The target was the penicillinase repressor from Planctomycetia.

Target sequence: MARKKPTERLAAGEINILRLLWDLGASTLSAAHAEMVRRGEQVGYTTVQTRLERLVAKNVVTKTSDRPAKYQAAIAPDDVSGPLLDLLLERVSGAVPLFAQLIQDPALTSADLAEMKRLIAEAERNREPEAPKPEKKR

Starting binder sequence: SRIERLFESLAKSTSLEGMKEILEEAYDVYDFFKRYGVSEEDIRRVEGLIIVIELIIAEKENQ

Backbone model:
């Protein structure tokens, strides 16, 4: 039997459930659904069930023999960091057709990063007098 | 400079609203990577991506 590839491509909703399982540990369907609703997700119980069962089928979540059954992550965060980056790159490449050339042309060196940071600081200084947008939580 | 002209060209090919939405997603990924201690290389790649997105947004807001 050939060795399976590390992971199949995961949808964003599936990655969100993995994050929840890493935070909570092994969880029943009811607990997972309640936590997703608490986090502001507008998801139905059966939608969460379908996503969890898909992840079990992909071998990235295991379903225990408990009553009721619990679901737990079978892969580590490092196993999905590459796929998450791939999803972001696909989003950016779709929105910015030349982006792929930027990402692959020169590796981002310390000098390139320093110049980019300088340009950001200059652009912020030259903007109309508006507060920067620090709104990144969650 | 060469990098400035590159970002001017990138900014013309995209929308401000789309880039802001992608920036929020990138920050969510960055927070995830920092929270769970994924590899330093992957963290640096997300940081670089965020800087690129921020430069594109700044260029669009400037013009």
């Amino acid at each position: 039997m050939a060795r399976k590839k590390p992971t199949e491509r995961l949808a964003a909703g599936e990655i969100n459930i993995l994050r929840l399982l890493w935070d909570l540990g092994a969880s029943t369907l009811s607990a997972a659904h309640a936590e997703m609703v608490r986090r502001g997700e507008q998801v139905g119980y059966t939608t969460v069930q379908t996503r969890l069962e898909r992840l079990v089928a992909k071998n990235v979540v295991t379903k225990t023999s408990d009553r009721p059954a619990k679901y737990q992550a079978a892969i580590a965060p490092d196993d999905v960091s590459g796929p998450l980056l791939d999803l972001l790159l696909e989003r950016v490449s779709g929105a910015v057709p030349l982006f792929a050339q930027l990402i692959q042309d020169p590796a981002l060196t310390s000098a390139d990063l320093a110049e980019m940071k300088r340009l950001i600081a200059e652009a912020e200084r030259n903007r109309e007098p508006e507060a920067p947008k620090p709104e990144k939580k969650r | 400079s060469r990098i400035e002209r590159l970002f001017e060209s990138l900014a013309k090919s995209t929308s401000l609203e789309g880039m802001k939405e992608i920036l929020e997603e990138a920050y969510d990924v960055y927070d995830f990577f920092k929270r769970y201690g994924v590899s330093e290389e992957d963290i640096r790649r997300v940081e670089g991506l965020i800087i690129v997105i921020e430069l594109i947004i700044a260029e669009k807001e400037n013009q």

All structures and outcomes described here are a structural model's predictions, and none was verified by measurement.

## Design 1: positions 4 and 36

For E to M at binder position 4 and Y to Q at position 36, the predicted call was reduced binding. Neither this design nor the starting one had a reliable placement on the target, so contacts could not explain the difference. The starting sequence remained the baseline.

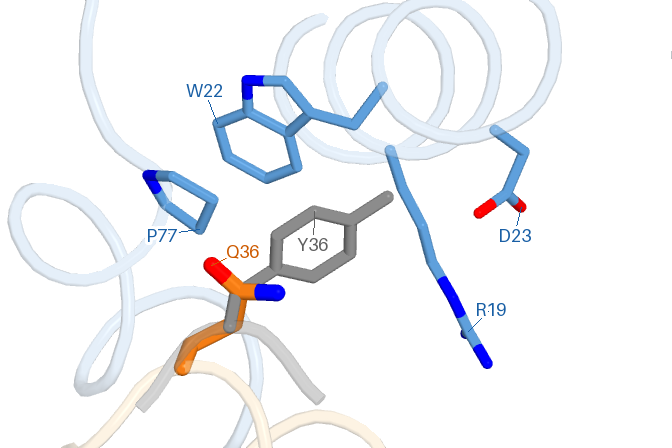
Y to Q at position 36 near target R19, W22, D23 and P77, with the old side chain gray, the new one orange and target residues blue. These views use one predicted model apiece and draw its polar contacts as dashes; the text goes by what most predictions agree on, which may be fewer bonds.

## Design 2: position 27

With Y to R at position 27, the binder was predicted to hold the target far more firmly. It now settled into a defined pose, yet R27, in its second helix, made no lasting contact with the target, so the benefit may have been indirect. This became the baseline.

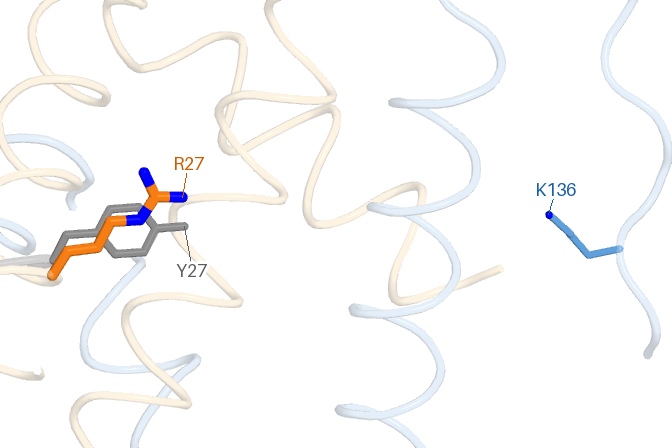
Y to R at position 27, shown with target K136.

## Design 3: positions 1, 3 and 38

S to L at position 1, I to T at position 3 and V to T at position 38 left the predicted hold looser. The binder's tip lost its hydrogen bond to target E115 and the packing of I3 against target D112, E115 and M116. Loop residue V38 had rested on target P77, D78 and S81, whereas the more polar T38 only grazed the first two. The baseline stood.

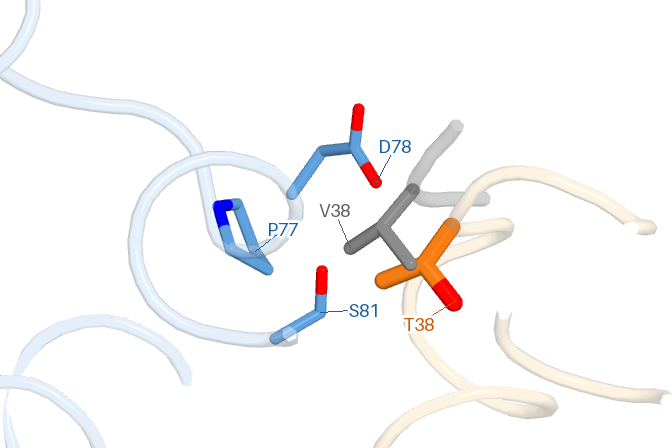
V to T at position 38 beside target P77, D78 and S81.

## Design 4: positions 22, 36 and 54

In the presence of I to V at position 22, Y to F at position 36 and E to I at position 54, predicted binding appeared diminished. Binder V22 still met target R91 and V92. F36 kept the packing on target W22 and P77 but, lacking a hydroxyl, lost the hydrogen bonds to W22 and D23. Position 54 let go of target I120, and binder L10, T14 and M19 left target V96. With losses so scattered, no single cause stood out, and nothing was kept.

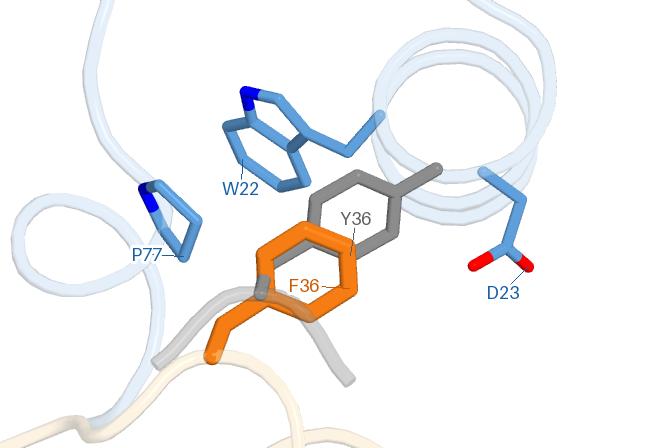
Y to F at position 36 beside target W22, D23 and P77.

## Design 5: positions 18 and 39

G to E at position 18 and S to D at position 39 drew a prediction of enhanced binding. Binder E18 reached target A95, which glycine had not, and may also have steadied the second helix. D39 preserved a backbone hydrogen bond to target D78, and binder F32 picked up target V80. Both replacements entered the baseline.

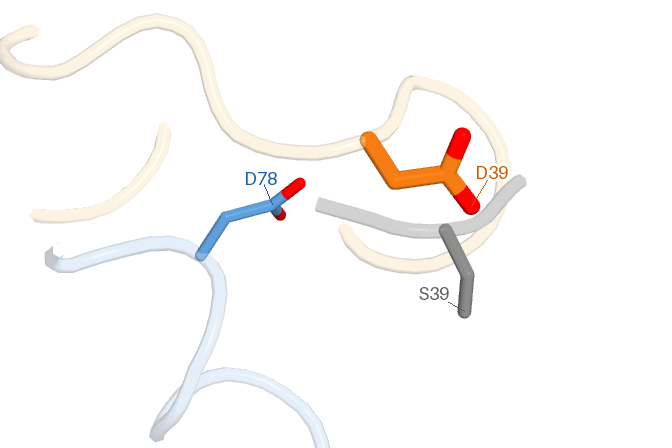
S to D at position 39 beside target D78.

## Design 6: position 33

With F to Y at position 33, the modelled binder held the target far less firmly. F33, in the second helix, had lain against target S81, L84 and L85, and with tyrosine there was no longer a reliable pose. The added hydroxyl probably found neither room nor a partner on this largely nonpolar patch. The baseline kept F33.

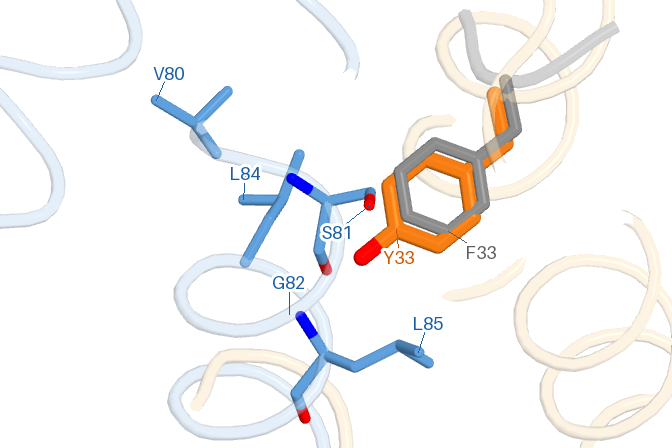
F to Y at position 33, overlaid on the earlier pose, with target S81, L84 and L85.

## Design 7: positions 1 and 32

S to N at position 1 and F to E at position 32 left the predicted hold much looser, and the pose became uncertain. Binder S1 had hydrogen-bonded to target E115, while F32 had spanned target R19, W22, P77, V80 and L84. Trading that broad ring for a charge seemed the likelier cause, though it was not tested alone. Both were dropped.

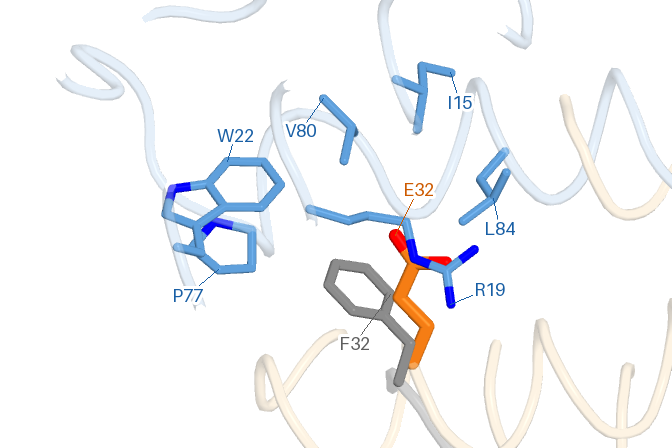
F to E at position 32, overlaid on the earlier pose, with target R19, W22, P77, V80 and L84.

## Design 8: positions 35 and 42

In the presence of R to P at position 35 and D to R at position 42, computed binding appeared greatly diminished, with no dependable pose. Binder R35 had formed a salt bridge with target D23, and D42 had hydrogen-bonded to target S81 and touched L85. Proline could not supply that bridge and may have distorted the second helix, while position 42 reversed its charge. The baseline was unchanged.

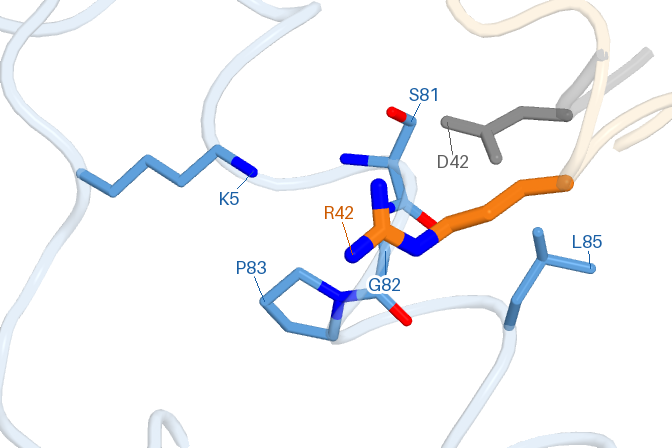
D to R at position 42, overlaid on the earlier pose, with target S81, G82 and L85.

## Design 9: positions 26 and 29

For A to M at position 26 and V to Q at position 29, the predicted call was sharply reduced binding. Both second-helix residues had packed against target L88, with V29 also meeting L84, and the new design had no settled placement. These leucines probably suited compact nonpolar partners better than a long methionine or a polar amide. Neither replacement was retained.

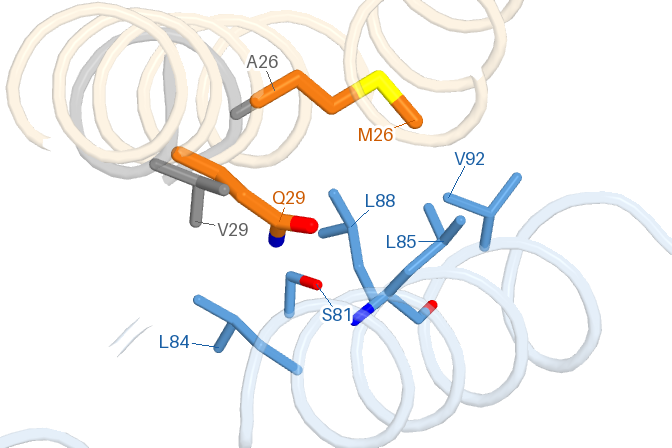
A to M at position 26 and V to Q at position 29 near target L84 and L88.

## Design 10: positions 10, 49 and 56

With L to R at position 10, L to M at position 49 and I to Q at position 56, the binder was expected to hold the target far less firmly. Binder L10 had covered target V96 and L98, but R10 only brushed P97, plausibly because a charge fitted this nonpolar loop poorly. M49 kept target L88 and L89 but exchanged V92 and F99 for I103, while Q56 stayed on V96. A new salt bridge from binder E47 to target K117 did not compensate, and the baseline remained.

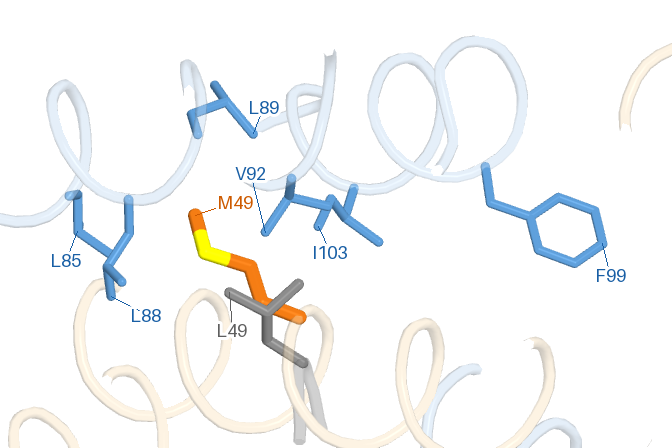
L to M at position 49 among target L88, L89, V92, F99 and I103.

## Design 11: positions 18, 45 and 49

E to G at position 18, R to I at position 45 and L to I at position 49 left the modelled hold looser. Binder G18 gave up target A95, while I45 still touched target L85. I49, like methionine before it, lost target V92, suggesting that leucine's shape fitted this third-helix site best. Binder T14 also lost its hydrogen bond to the backbone of target A95. The design was set aside.

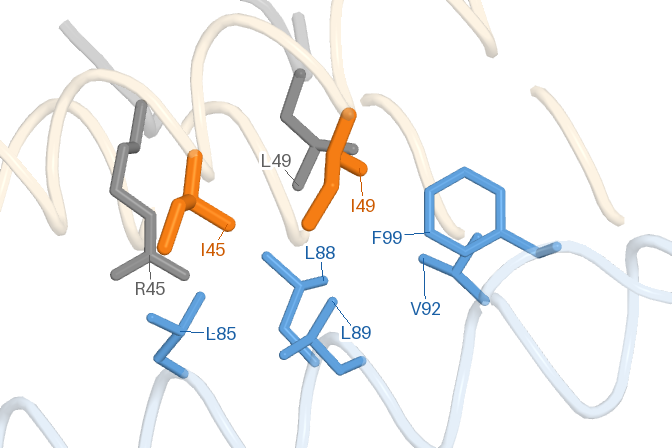
R to I at position 45 and L to I at position 49 near target L85, L88, V92 and F99.

## Design 12: positions 14 and 46

In the presence of T to Y at position 14 and V to E at position 46, predicted binding appeared much diminished, and no trustworthy pose remained. Loop residue T14 had hydrogen-bonded to target A95 and packed on V96, and binder V46 had met target L85. A bulky ring in the loop or a charge against the leucine could each have been responsible. Neither was carried forward.

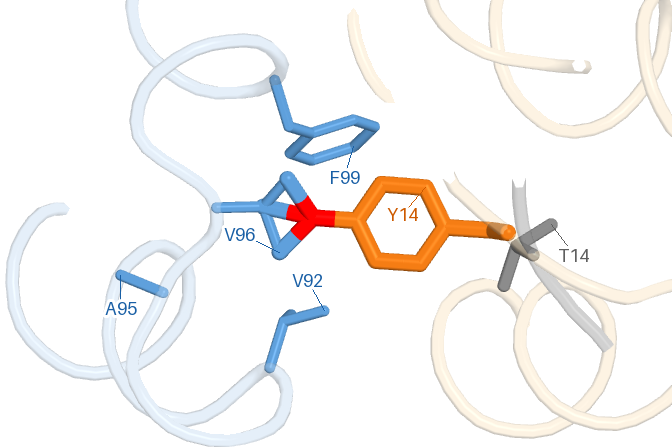
T to Y at position 14 near target A95 and V96.

## Design 13: positions 19 and 25

M to Q at position 19 and E to V at position 25 brought a prediction of greatly reduced binding. Binder Q19 lost methionine's contact with target V96. V25 touched target L88 but gave up the salt bridge to R91. The second helix had thus lost both a nonpolar and a charged anchor, which probably outweighed the new packing. The baseline stayed.

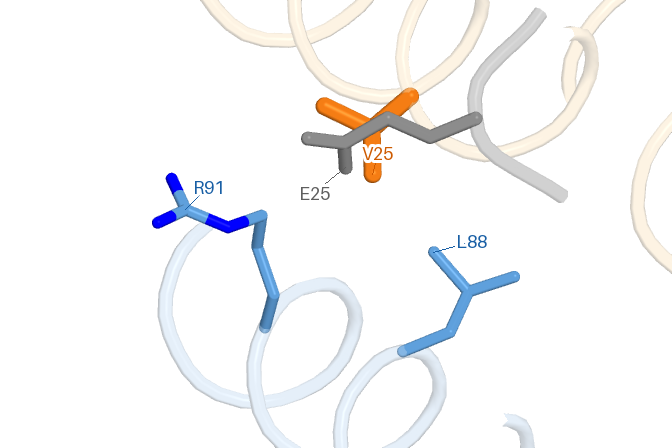
E to V at position 25 beside target L88 and R91.

## Design 14: positions 14, 36 and 42

With T to V at position 14, Y to M at position 36 and D to Y at position 42, the binder was predicted to hold the target more firmly. Binder V14 stayed on target V96, M36 packed against target W22, D23 and P77, and Y42 covered target G82 as well as S81 and L85. All three gave up their hydrogen bonds to the target, so closer packing apparently made up for them, and the loss of the tyrosine's bonds may not have been what hurt design 4. The three joined the baseline together.

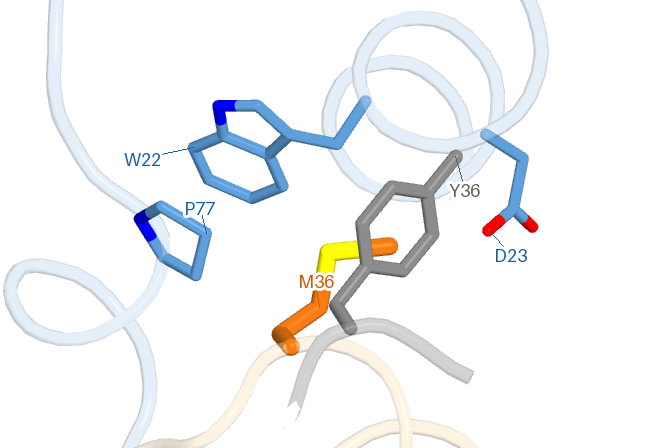
Y to M at position 36 beside target W22, D23 and P77.

## Design 15: positions 48 and 52

G to K at position 48 and V to A at position 52 left the predicted hold tighter. Binder K48 reached target L113, presumably through its long aliphatic stem. A52 packed against target F99, which the larger valine had only skimmed, so the third helix may have seated more closely. Consistent with that, binder I53, I56 and E61 gained target V92, F99 and R127 respectively, although I3 and I51 lost some packing. This became the baseline.

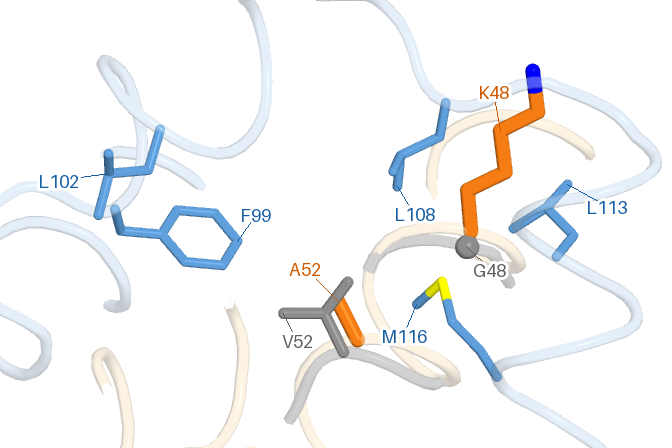
G to K at position 48 and V to A at position 52 near target F99 and L113.

## Design 16: positions 14 and 42

In the presence of V to M at position 14 and Y to R at position 42, modelled binding appeared greatly diminished. Binder R42 kept its packing and added a salt bridge to target D78 and a hydrogen bond to S81. However, M14 moved from target V96 to A95, and binder S13, M19 and I53 lost target P97, V96 and V92 respectively. A large residue at position 14 may have displaced this region, although the arginine could not be ruled out. Both were discarded.

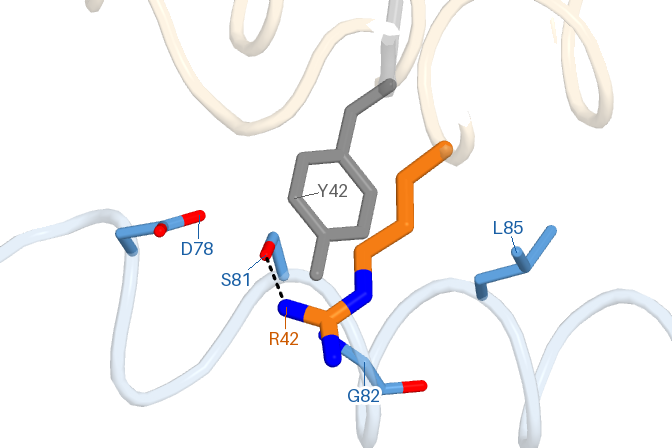
Y to R at position 42 beside target D78, S81, G82 and L85.

## What the predictions favored

Design 15 was the best overall, with a confidently modelled interface and far stronger predicted binding than the start. It carried V14, E18, R27, M36, D39, Y42, K48 and A52.

Final binder sequence: SRIERLFESLAKSVSLEEMKEILEEARDVYDFFKRMGVDEEYIRRVEKLIIAIELIIAEKENQ

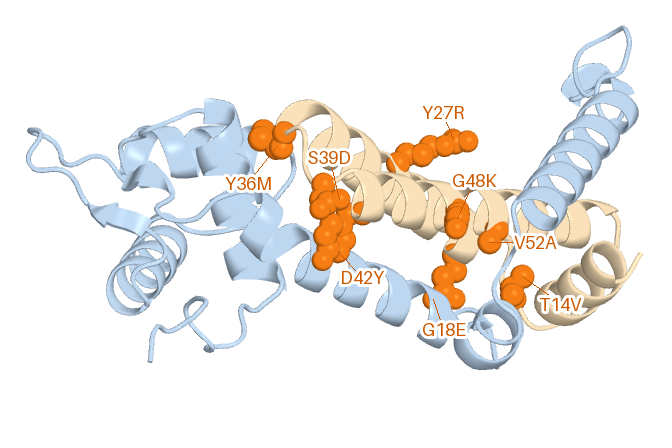
The final complex, with the target pale blue, the binder pale orange and side chains that differ from the start as orange spheres.

The predictions favored a broad nonpolar face on the binder. F32 and M36 covered the area around target W22, while F33, compact A26 and V29, and Y42 followed the target helix from S81 to L88. L49 and small A52 met target F99, and L10, V14, M19 and I56 gathered around target V96.

Around that face, they favored complementary charges: binder E18, E21 and E25 for target R91, D28 for target R19, and R35 for target D23. R27 gave a large predicted gain despite having no steady contact.

They disfavored a hydroxyl on F33 and, less certainly because the replacements came in groups, polar or charged residues at binder positions 10, 19, 29, 32 and 46, bulk at 14 and 26, proline at 35, arginine at 42, and methionine or isoleucine at 49. New salt bridges did not rescue designs that lost packing around target V92 and V96.